Engineer: Which surface of segregation and condensation protein B does this minibinder cover?

Target: MKREDIKYIIESVMFAYGEPISIKELNYIINKELSSKEIEIMLNLLIEEYREQNRGIQIIKLENKYQMCTNKDYAEYIKKIIEPKKKKSLSQATLETLTIIAYKQPITKVEIEDIRGVKCDKVLQTLFENELIREAGRLNKIGKPIIYKTTDEFLKLLNIESLEELPPIENYQEVATNE

Starting binder: DLIEMLLGFIELYVSNKSIEELEEQIEAIEEKIKNSDDSEEIEFNKKYLKVLKKVLKKKKEKAAQ

Predicted starting complex, target first:
Amino acid sequence: MKREDIKYIIESVMFAYGEPISIKELNYIINKELSSKEIEIMLNLLIEEYREQNRGIQIIKLENKYQMCTNKDYAEYIKKIIEPKKKKSLSQATLETLTIIAYKQPITKVEIEDIRGVKCDKVLQTLFENELIREAGRLNKIGKPIIYKTTDEFLKLLNIESLEELPPIENYQEVATNE
Amino acid sequence: DLIEMLLGFIELYVSNKSIEELEEQIEAIEEKIKNSDDSEEIEFNKKYLKVLKKVLKKKKEKAAQ
């Protein structure tokens, strides 16, 4: 394959795939013609090019993955022909549980319940149905409890590229006396 | 600690909402405050309301240029 065509091959693959894809997966598809860093540079240039042209299609970054998606500025027009599949506001209880998972992951159900002080079975089910959390294995402890983590959909919900963009916990101890 | 995490998270979450959605949520939270006898619930919802109004103000300022 010609190196000049790799950009167009990646665009075609991302369009057809329609899901987040990693640099390693892209590199495999192009038979390792570029290094991972060269692919990353190319993707960042594509992202900026699409943004500057204000195209109807954009590329977003989700941790170490990239996804071709529609431009959010035009969502109102897309709604006229494509019915939204899951467009519900999350309840306060669901947001609390999601927040705990986001900041404390990997975390078990018991640990979540200890923090909230209430059972969370229904809230966890809602988070799974919205694809905002996933099972990330089991602890090697009695009962083999399930570990929960956030997903790529969670990153899209907040419009952030990585978990590092979550707000740091503000320290109110400066207001409290040092006694 | 949980409240600080939640408020920071809520600001990020609601920043993606439209002006109309934010206004609807503000009304809903204001009604919760009026109908509640729980002082802890009232205190939390007042903080939540501050976050919503902060985000709404920023969005209206950007829309006006």

Analyst: A largely nonpolar patch, running from target L95, T99 and Y103 across to L157 and L158. The binder lies against it mainly through helix 1. All structures and outcomes here are computed, and no experiment confirms them.

Engineer: Each mutant is compared with the template, the best design so far. What does L6T in helix 1 do?

Analyst: The modelled interface improves, and this mutant becomes the template. Threonine keeps leucine's contacts with target L95 and E96, while binder L2 gains E96 and binder I10 gains L95. The smaller side chain may let the helix settle closer.

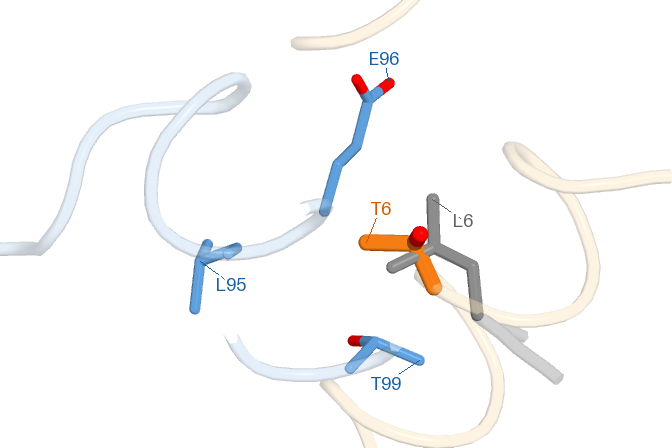
L6T beside target L95, E96 and T99, with the old side chain gray, the new one orange and target residues blue. The close-ups each come from a single predicted structure, whose polar contacts are dashed; the text goes by what most predictions agree on, which may be fewer bonds.

Engineer: What about M5K with Y48G?

Analyst: The pair is computed to be strongly unfavorable, with no reliable placement of the binder. In the template, M5 rests on target T99 and Y172, and Y48 in helix 3 covers target L95. Burying a charge or stripping away the ring could each be responsible.

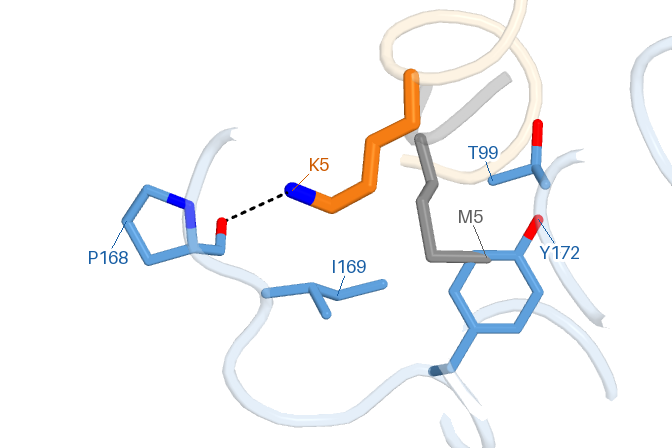
M5K with target T99, I169 and Y172.

Engineer: And N16A, A28D and K57E together?

Analyst: They are predicted to stabilize the complex, and all three carry forward. A16 trades a hydrogen bond to the backbone of target L157 for contact with L158. In helix 2, D28 lies against target K88 and hydrogen-bonds to S89, where alanine made no lasting contact. Position 57 stays off the interface. Anchoring that target loop plausibly helps, though no replacement is isolated.

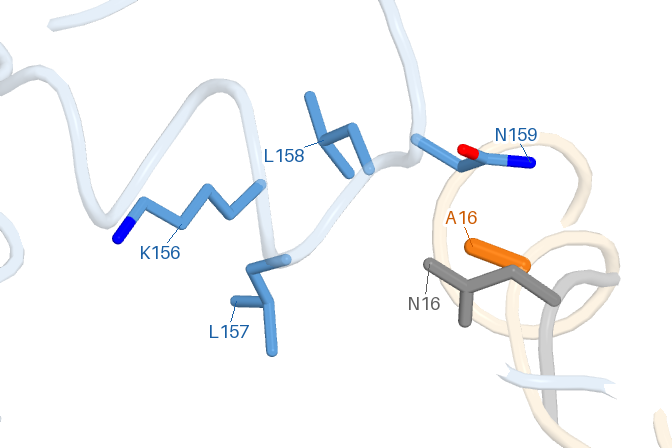
N16A near target L157, L158 and N159.

Engineer: How do D28E and Y48F fare?

Analyst: The modelled interface holds level, so the template stays. The longer E28 keeps a hydrogen bond to target S89 but loses its backbone and K88. F48 still covers target L95, suggesting the tyrosine hydroxyl is dispensable.

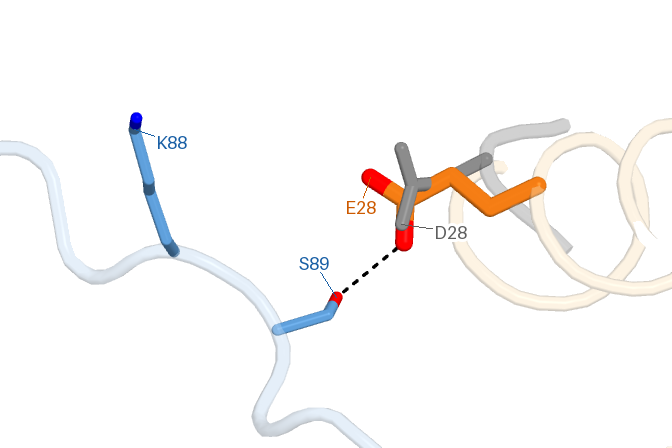
D28E beside target K88 and S89.

Engineer: What happens with F44H in helix 3?

Analyst: It is computed to be neutral. Phenylalanine touches target Q92 and L95; histidine gives up L95 and hydrogen-bonds to Q92. The binder shifts, and gains and losses along helix 1 may cancel.

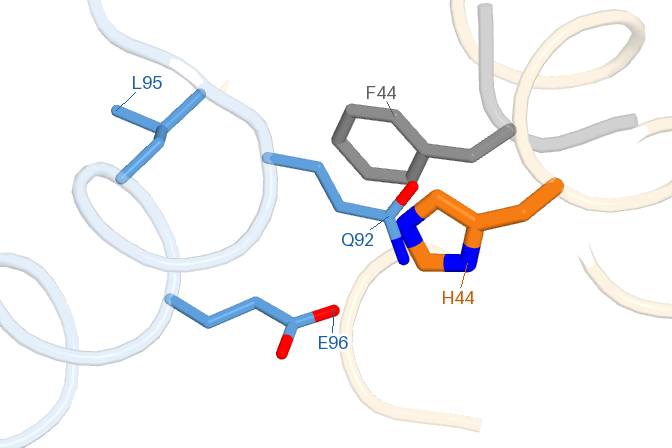
F44H near target Q92, L95 and E96.

Engineer: Suppose we combine A16F and I29S.

Analyst: That mutant is inferior by the score. F16 leaves target L158 and reaches K72, while S29 in helix 2 loses isoleucine's contact with target S89. Either the extra bulk or the lost loop contact could explain it.

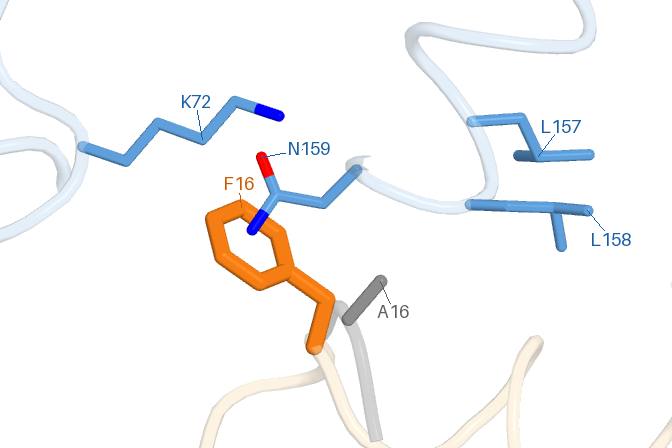
A16F with target K72, L158 and N159.

Engineer: What comes of M5H with F44L?

Analyst: Little changes by the score. H5 only grazes target I169, where methionine also met T99 and Y172, and L44 lets go of Q92 and L95. The binder repositions, and new contacts, such as binder F9 against target Y103, may compensate.

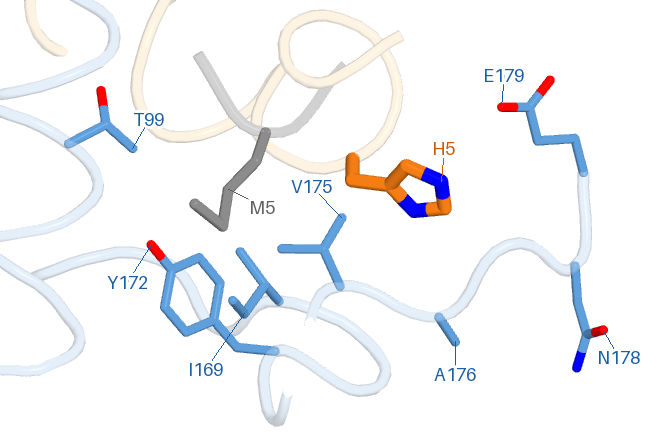
M5H among target T99, I169 and Y172.

Engineer: And F44S alone?

Analyst: It is predicted to leave stability about the same. Serine swaps the ring's packing for a hydrogen bond to target Q92, and the pose moves again. An aromatic residue appears optional here.

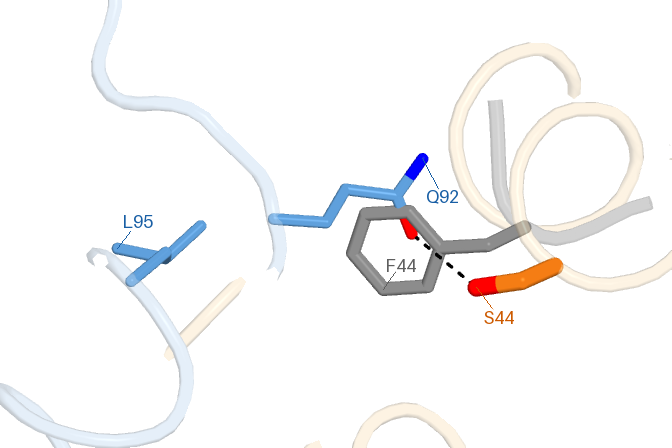
F44S beside target Q92 and L95.

Engineer: What do L12V and A16L do in helix 1?

Analyst: The modelled interface deteriorates sharply. L12 reaches target L158, I160, L166 and P167, but valine retains only P167. L16 touches the same target residues as alanine. Valine is probably too short for this nonpolar pocket, though crowding at 16 may contribute.

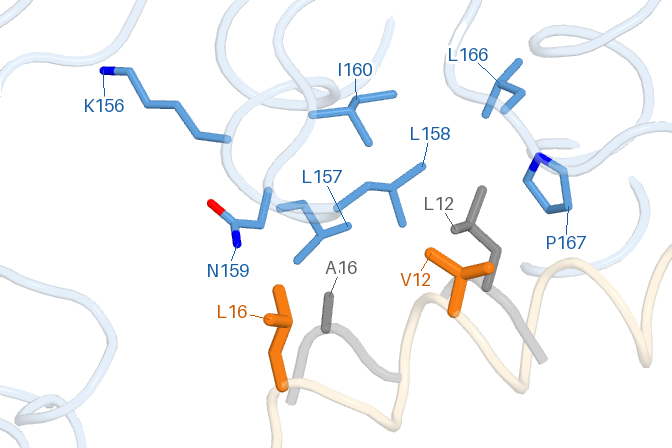
L12V and A16L with target L158, N159, I160, L166 and P167.

Engineer: How about E20R with F44L?

Analyst: Together they are predicted to destabilize the complex. E20 in helix 2 forms a salt bridge with target K79, whereas arginine puts two positive charges together. L44 only brushes target Q92 and E96. Since F44L is tolerated alongside M5H, the charge reversal is the likelier cause.

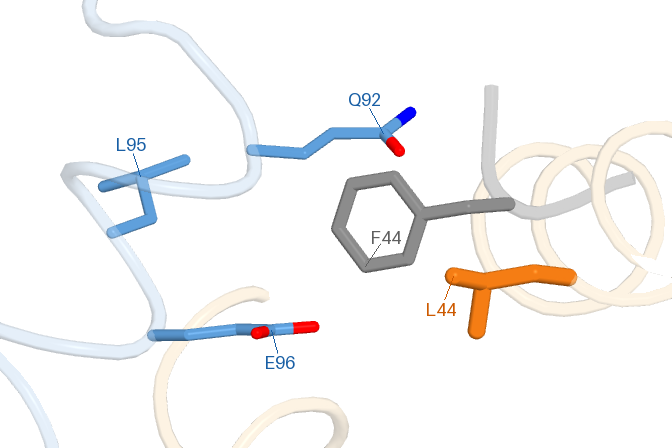
F44L near target Q92, L95 and E96.

Engineer: What is the result of F9V and Y13W?

Analyst: This mutant is superior by the score and takes over as template. V9 gives up phenylalanine's close packing on target L98, T99, F154 and L158. W13 keeps tyrosine's contacts with L95, L157 and L158 and adds L90, while binder T6 gains a hydrogen bond to target T99. Shrinking one side chain may make room for its larger neighbor a helical turn away.

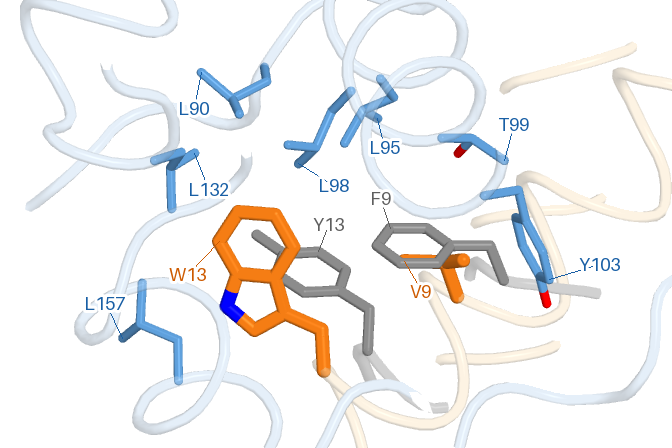
F9V and Y13W among target L90, L95, L98, T99 and L157.

Engineer: Then V9I with W13E?

Analyst: The computed effect is negligible, and the template stands. I9 sits more snugly against target T99, Y103 and L158, while E13 keeps only L157. Better filling at 9 may offset the loss of the ring.

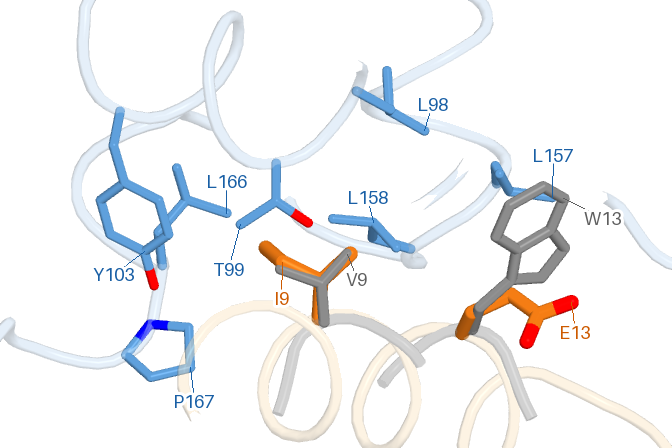
V9I and W13E with target T99, Y103, L157 and L158.

Engineer: What about I10P, E24H and F44Y?

Analyst: They are predicted to destabilize the complex severely, leaving no dependable pose. In the template, I10 and F44 both touch target L95, and E24 has no lasting partner. Proline is the natural suspect because it disrupts a helix's backbone hydrogen bonds, but it is not isolated.

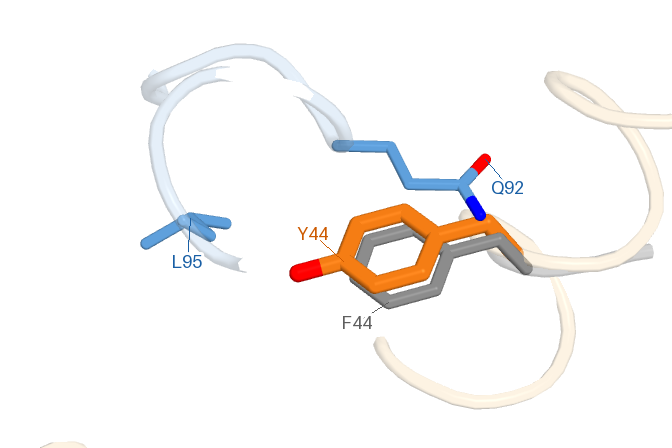
F44Y laid onto the template's pose, beside target Q92 and L95.

Engineer: How does the target take M5D with L12Q?

Analyst: This mutant is far inferior by the score, and its position is uncertain. M5 normally meets target T99, Y103 and Y172, and L12 meets L158 and L166. Polar groups at both sites would probably shed water without finding good partners.

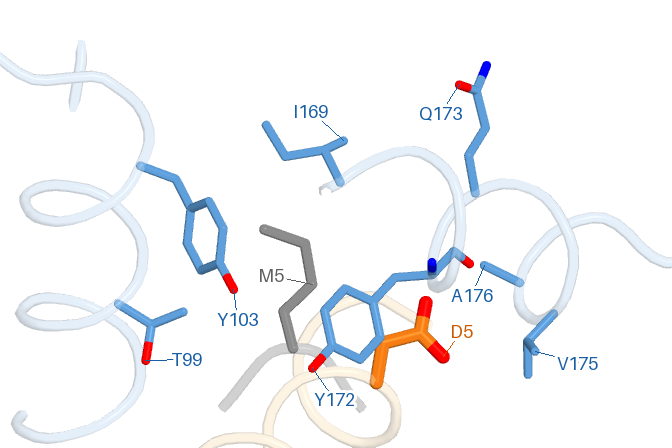
M5D laid onto the template's pose, near target T99, Y103 and Y172.

Engineer: And L2Q with Y48V?

Analyst: The combination is computed to be highly unfavorable. Q2 keeps leucine's contacts with target E96 and I100 and adds a hydrogen bond to the E96 backbone. V48 no longer reaches target L95, and binder T6 loses its bond to target T99. The missing ring may matter most, as with Y48G, although both mutants carry another replacement.

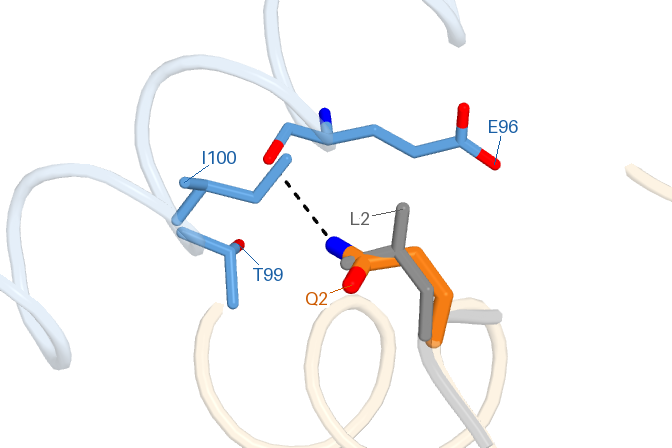
L2Q beside target E96, T99 and I100.

Engineer: What follows from M5I and K32M?

Analyst: The modelled interface improves, making this the template. I5 keeps target T99 and Y103 and exchanges Y172 for I169, E174 and V175. In helix 2, M32 loses lysine's hydrogen bond to the backbone of target S89 and only skims that loop. Binder W13 also gains target L98. Broader packing at 5 is a plausible reason, though the replacements arrive together.

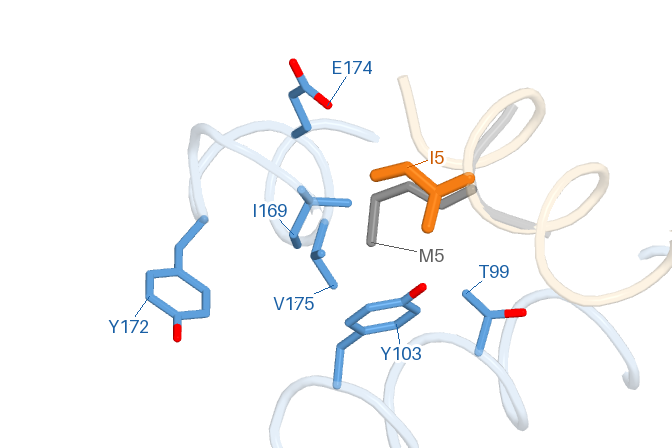
M5I among target T99, Y103, I169, E174 and V175.

Engineer: What does W13M do?

Analyst: It ties by the score, so W13 stays. Methionine keeps target L157 and L158 and picks up L95, but loses L90, L98 and L132. Tryptophan's wider reach evidently isn't essential.

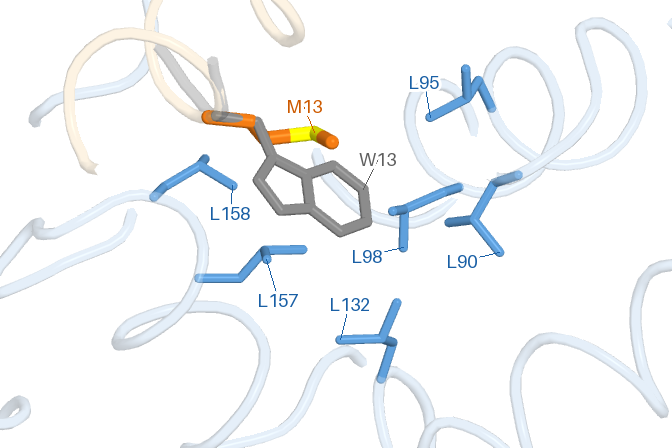
W13M with target L90, L95, L98, L132, L157 and L158.

Engineer: Which design comes out best overall?

Analyst: The template carrying M5I, L6T, F9V, Y13W, N16A, A28D, K32M and K57E. It is far superior to the start by the score, and its interface is predicted with confidence.

Final binder: DLIEITLGVIELWVSAKSIEELEEQIEDIEEMIKNSDDSEEIEFNKKYLKVLKKVLEKKKEKAAQ

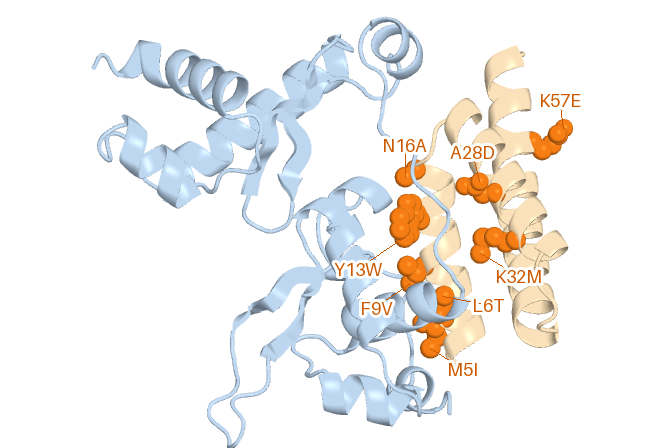
The final complex, with the target pale blue, the binder pale orange and side chains that differ from the start as orange spheres.

Engineer: So what does this target want from a binder?

Analyst: The predictions favor an unbroken helix 1 with a mostly nonpolar face: leucine at 2, isoleucine at 5 against target T99 and Y103, and leucine at 12 against L158 and L166. They favor threonine at 6, alanine at 16, and valine at 9 paired with tryptophan at 13, though methionine serves at 13 too. Beyond that helix, they favor an acid at 20 facing target K79 and an aromatic ring at 48 over L95, while 44 accepts small or polar residues.

They argue against charge at 5, a shorter or polar residue at 12, bulk at 16, a positive charge at 20, a small residue at 48 and proline within helix 1. Each of those warnings is an inference from mutants with more than one replacement.